Substitutions in an antibody Fv directed at a winged helix-turn-helix protein

The target was a winged helix-turn-helix domain-containing protein from Paenibacillus macerans, possibly a single domain of it: MKNDLPCALSHSEILLLTRLTENLGHIVRYNELLSVLFTEISVSDLQVYISRLRKKIEENPRKPKYLISIKGIGYMLMANRK

The starting antibody Fv was: VH: QVQLQQPGTDLVKPGASVKLSCKASGYTFTDYYMHWVKQRPGQGLEWIGNILPDIGKINQNEKFKNKATLTVDKSSSTAYMHLSSLTSEDSAVYYCAIKKRPGSYWGQGTTLTVSS VL: DIVMTQSQKFMSTSVGDRVSVTCKASQNIQNVLAWYQQKPGQSPKALIYSASNRASGVPDRFTGSGSGTDFTLTISDVQSEDLTEYFCEQSYESTRTFGGGTKLEIK

The site comprised target residues Ser10 to Glu13, helical Asn31, Leu34 and Ser35, the Leu37 to Ser42 loop, and a helix bearing Ser44, Asp45, Val48, Tyr49 and Arg52. Binder residues are prefixed HC (heavy chain) or LC (light chain), and unprefixed residues belong to the target. Numbering is sequential along each chain. Every structure and outcome was computed, not measured in an assay. Each mutant was compared with the incumbent, the best design at that point, initially the starting Fv.

1. HC Leu52Glu put a carboxylate in place of a hydrophobic side chain in CDR-H2. The starting Fv had no reliable pose, so the leucine's contacts were unknown. In complex with the target, the substitution was predicted to be roughly affinity-neutral and was not retained. The mutant's placement was equally uncertain.

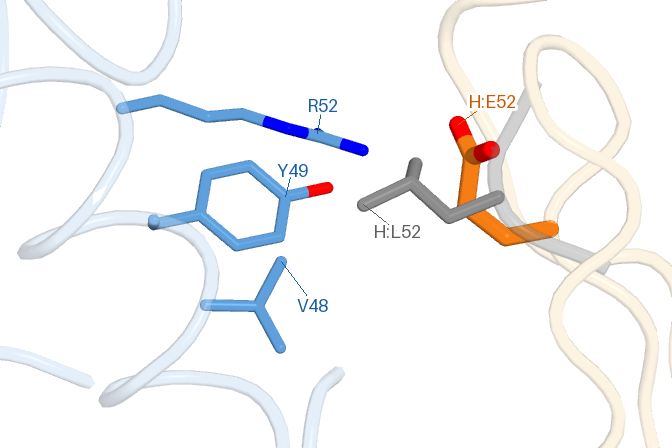
HC Leu52Glu near target Val48, Tyr49 and Arg52, with the old side chain gray, the new one orange and target residues blue. These views use one predicted model apiece and draw its polar contacts as dashes; the text counts only contacts that most of the models share.

2. LC Arg96Phe exchanged a CDR-L3 cation, also without assignable contacts, for an aromatic ring. This hurt predicted binding. The pose remained unresolved, so no contact could explain the loss.

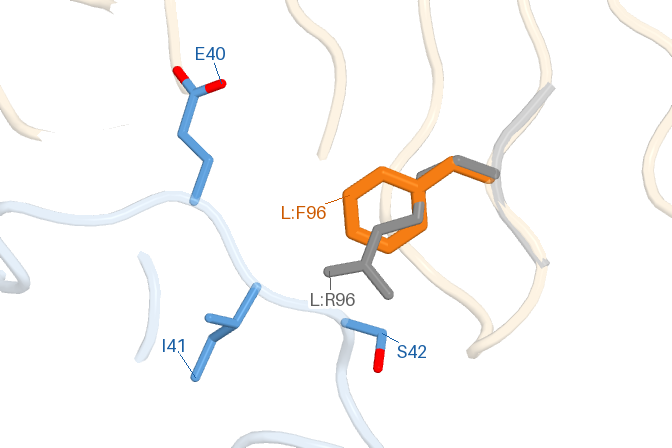
LC Arg96Phe near target Glu40, Ile41 and Ser42, with the old binder laid onto the new pose.

3. HC Asn59Lys replaced a CDR-H2 amide, its partners likewise unknown, with a longer, charged side chain. The complex was predicted to be less stable. Again there was no dependable structure to interpret.

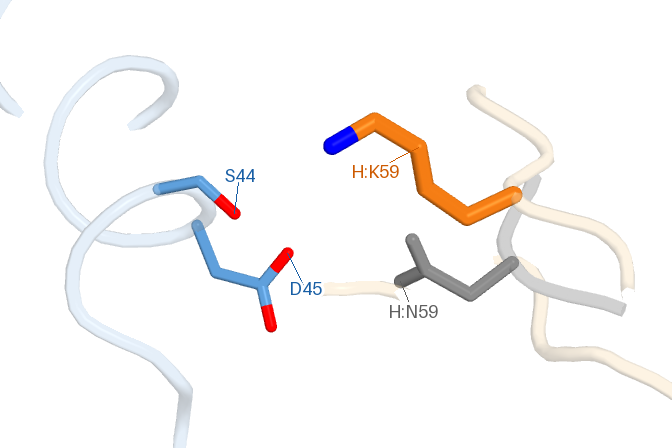
HC Asn59Lys near target Ser44 and Asp45.

4. HC Lys57His introduced an imidazole into CDR-H2, where the lysine could not be placed against the target. The mutant was expected to grip far more tightly and became the incumbent. A credible pose emerged, with HC His57 resting on Val48. A compact, largely uncharged ring probably suited this hydrophobic patch better than a flexible cation, although that contact alone may not explain so large a gain.

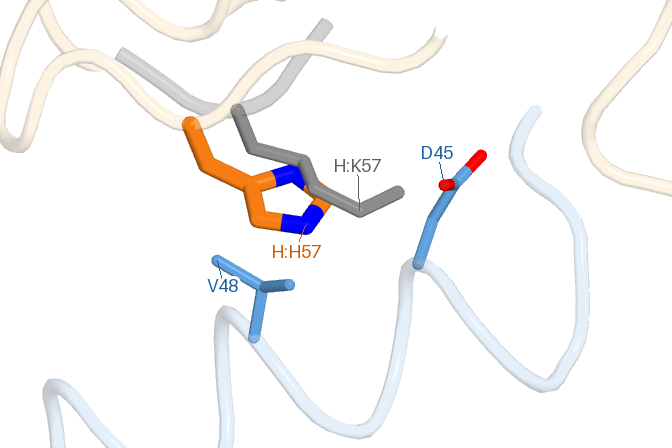
HC Lys57His near target Asp45 and Val48.

5. HC Leu52Phe enlarged a residue that now lay against Tyr49 and Arg52. The mutant was predicted to engage the target far less strongly than the incumbent. The ring kept those partners and reached Val48, but HC Ile55 left Arg52, and HC Arg101 lost its hydrogen bond to the Leu34 backbone. The extra bulk seemingly displaced contacts elsewhere.

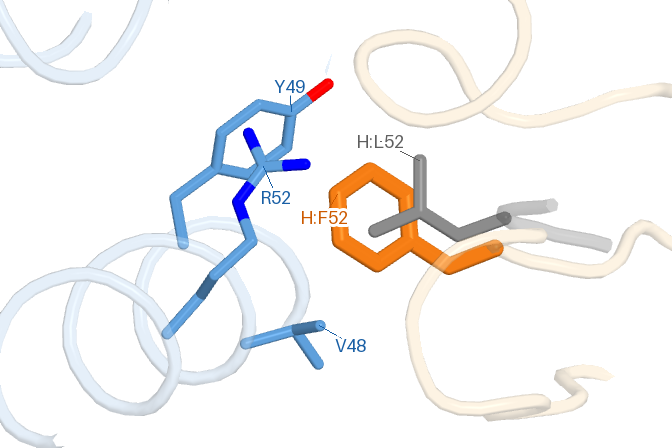
HC Leu52Phe beside target Val48, Tyr49 and Arg52.

6. HC Asp31Glu lengthened a CDR-H1 acid by one methylene. The aspartate hydrogen-bonded to Ser10 and Ser12, formed a salt bridge with Arg52 and bonded to Tyr49 through its backbone. The change was strongly affinity-reducing in the model, and the pose became unreliable. Since charge was conserved, this polar network probably depended on the shorter reach of aspartate.

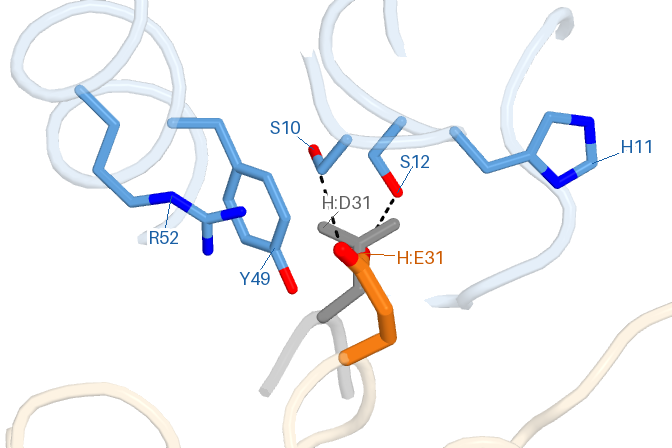
HC Asp31Glu near target Ser10, Ser12, Tyr49 and Arg52.

7. HC Arg101Phe altered a CDR-H3 residue that hydrogen-bonded to the backbones of Leu34 and Leu37, lay against Phe38 and paired with Glu40. Predicted binding suffered. The phenylalanine kept a main-chain bond to Phe38 and packed along Phe38, Thr39 and Glu40, but the side-chain hydrogen bonds and salt bridge were gone. HC Lys99 paired with Glu40 instead, while HC Leu52 left Arg52. The new contacts apparently could not replace a guanidinium group bonding to the target backbone.

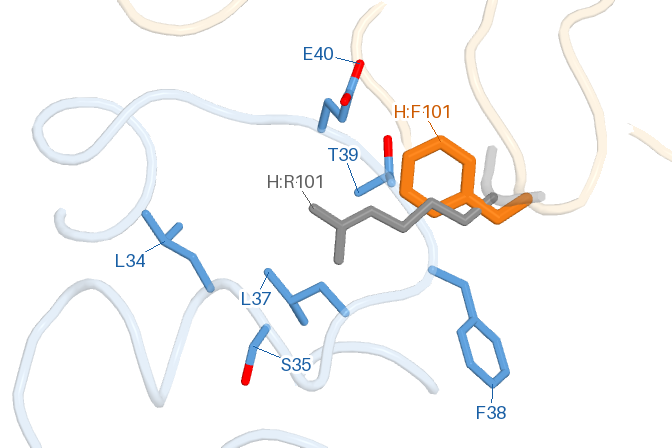
HC Arg101Phe beside target Leu34, Leu37, Phe38 and Glu40.

8. HC Asn59Arg revisited a residue that, in the incumbent, hydrogen-bonded to Asp45. The modelled complex was less stable, even though the arginine formed a salt bridge with Asp45, bonded to the Ser44 backbone and packed on both. The contacts did not explain the loss, but lysine had also fared poorly, suggesting that long cations fitted here less well than a short amide.

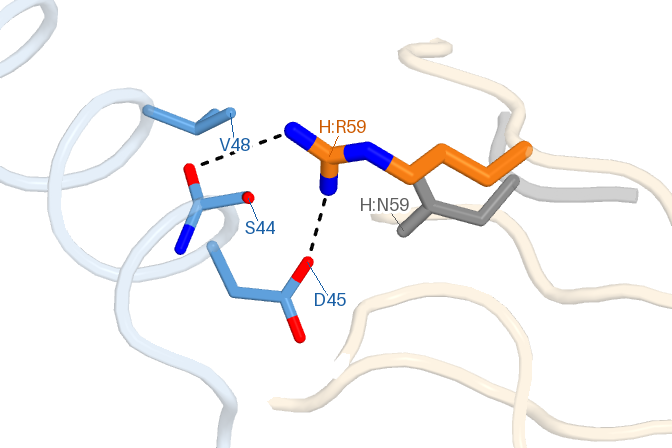
HC Asn59Arg beside target Ser44, Asp45 and Val48.

9. LC Tyr49Lys changed a framework residue that only grazed Glu40. The mutant was expected to hold the target more loosely. The lysine came no closer to pairing with Glu40, and although LC Ser94 gained a hydrogen bond to Asp45, HC Lys99 lost its packing on Glu40 and HC Arg101 its bonds to Leu34 and Glu40. The tyrosine may therefore have supported CDR-H3 indirectly.

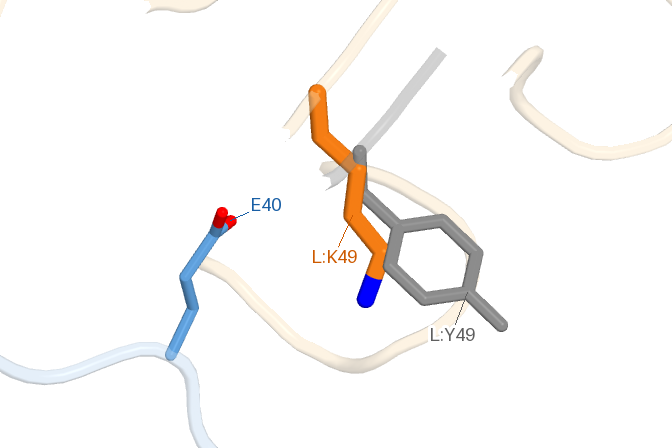
LC Tyr49Lys near target Glu40.

10. LC Ser91Tyr enlarged a CDR-L3 residue in marginal contact with Glu40, Ile41 and Ser42. Predicted engagement was far weaker than the incumbent's. The tyrosine packed on Glu40 and hydrogen-bonded to it, and LC Ser94 again reached Asp45. However, HC Tyr33 lost Ile41 and HC Arg101 lost Leu34, as though the ring had pushed the target loop away from the heavy chain.

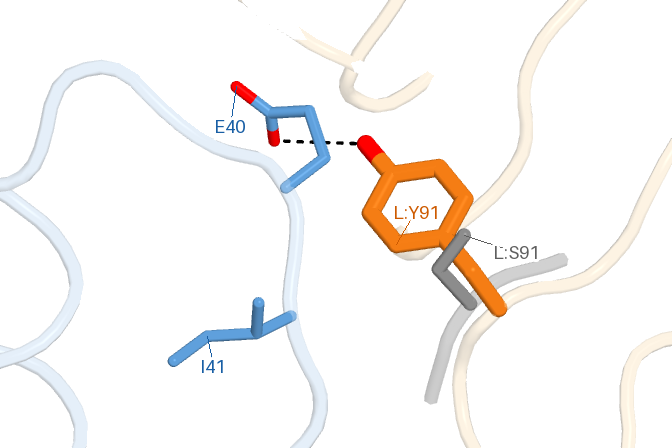
LC Ser91Tyr beside target Glu40 and Ile41.

11. HC Arg101Trp placed an indole where arginine bonded to Leu34, Leu37 and Glu40 and packed on Phe38. The substitution was computed to reduce affinity sharply. Tryptophan made the same contacts as phenylalanine had, and HC Lys99 again took over the salt bridge, but both HC Leu52 and HC Ile55 lost Arg52. Neither aromatic reproduced the arginine's polar bonds, and the larger ring probably disturbed the pose more.

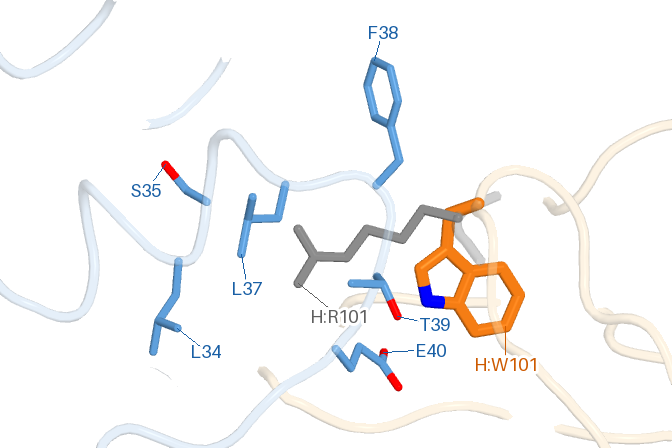
HC Arg101Trp beside target Leu34, Leu37, Phe38 and Glu40.

12. HC Asp54Glu extended a CDR-H2 acid that lay against Arg52 and formed a salt bridge with it. This hurt predicted binding severely, and no trustworthy pose remained. As at HC Asp31, the position of the carboxylate appeared to matter, and charge alone was insufficient.

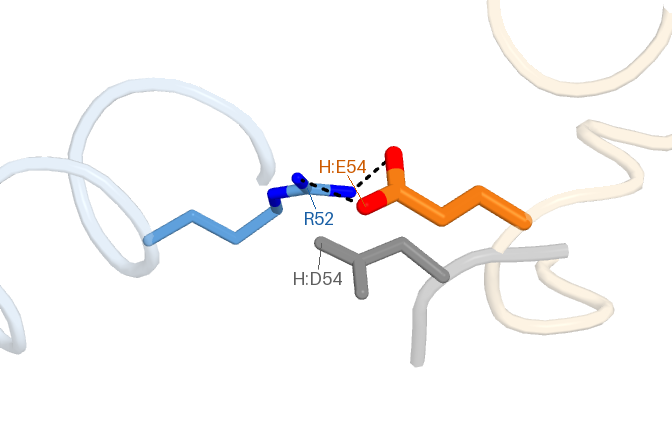
HC Asp54Glu near target Arg52.

13. HC Ile55Val removed a methyl group from a CDR-H2 residue touching Val48 and Arg52. The complex was predicted to be more stable, and the mutant became the incumbent. Valine kept Arg52 but gave up Val48. No new contact explained the gain, though the smaller side chain may have let the loop settle more easily against the helix.

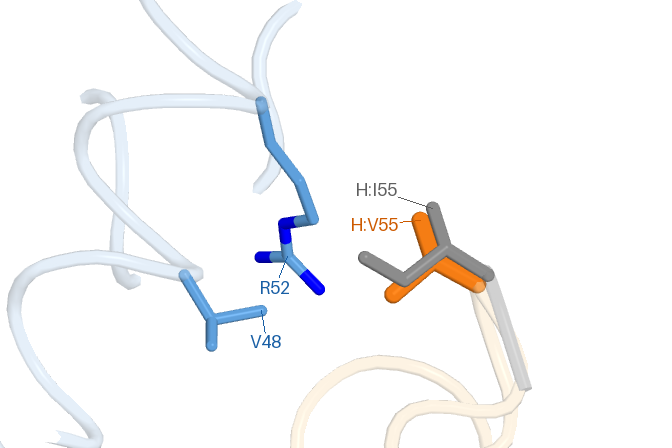
HC Ile55Val near target Val48 and Arg52.

14. LC Val32Gln put a longer, polar side chain in CDR-L1, where valine only brushed Glu40. The mutant was expected to grip more tightly and replaced the incumbent. The glutamine hydrogen-bonded to the Ile41 backbone, probably supplying a partner that valine could not offer to this loop's main chain.

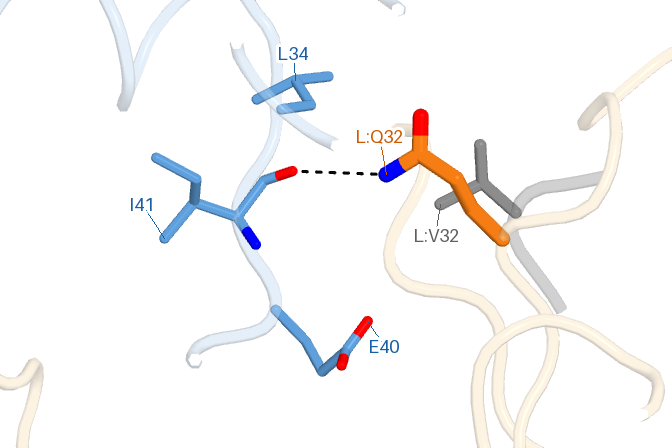
LC Val32Gln near target Leu34, Glu40 and Ile41.

15. HC Tyr33Leu removed a CDR-H1 ring that spanned Ile41, Asp45 and Tyr49. The mutant was predicted to engage the target far less strongly. Leucine retained Ile41 and Asp45 but missed Tyr49, and the hydrogen bond that LC Ser94 by then made with Asp45 was lost. The ring's breadth was probably needed to bridge the target's loop and helix.

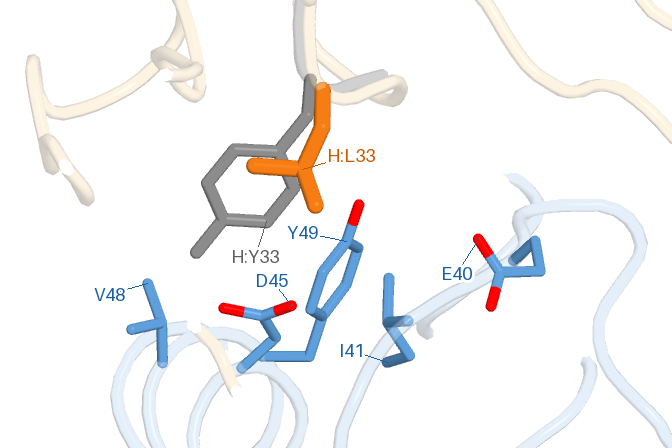
HC Tyr33Leu near target Ile41, Asp45 and Tyr49.

The best design carried HC Lys57His, HC Ile55Val and LC Val32Gln, had a confidently modelled interface and was predicted to bind far better than the starting Fv. Its sequence was: VH: QVQLQQPGTDLVKPGASVKLSCKASGYTFTDYYMHWVKQRPGQGLEWIGNILPDVGHINQNEKFKNKATLTVDKSSSTAYMHLSSLTSEDSAVYYCAIKKRPGSYWGQGTTLTVSS VL: DIVMTQSQKFMSTSVGDRVSVTCKASQNIQNQLAWYQQKPGQSPKALIYSASNRASGVPDRFTGSGSGTDFTLTISDVQSEDLTEYFCEQSYESTRTFGGGTKLEIK

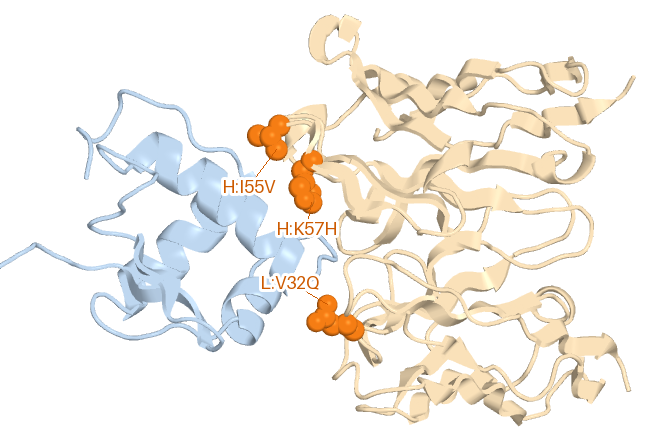
The final complex, with the target pale blue, the binder pale orange and side chains differing from the start as orange spheres.

Overall, the predictions favored short acids at HC Asp31 and HC Asp54 around Arg52, despite the latter lying close to the like charge of Glu13. Along the same helix they favored the aromatic HC Tyr33 across Ile41, Asp45 and Tyr49, with moderately sized side chains nearby: HC Leu52 on Tyr49, HC Val55 on Arg52 and HC His57 on Val48. At Asp45 they preferred the neutral amide of HC Asn59, with LC Ser94 and LC Arg96 also bonding to that acid in the final model. The target loop was best served by hydrogen-bond donors, namely HC Arg101, which reached the Ser35 and Leu37 backbones and paired with Glu40, and LC Gln32 at the Ile41 backbone.

The predictions disfavored lengthening either aspartate, replacing either arginine with an aromatic, adding bulk at HC Leu52 or LC Ser91, shrinking HC Tyr33, and placing long cations at HC Asn59 or LC Tyr49. Extra contacts at a substituted position were generally not favored when they came at the expense of these existing interactions.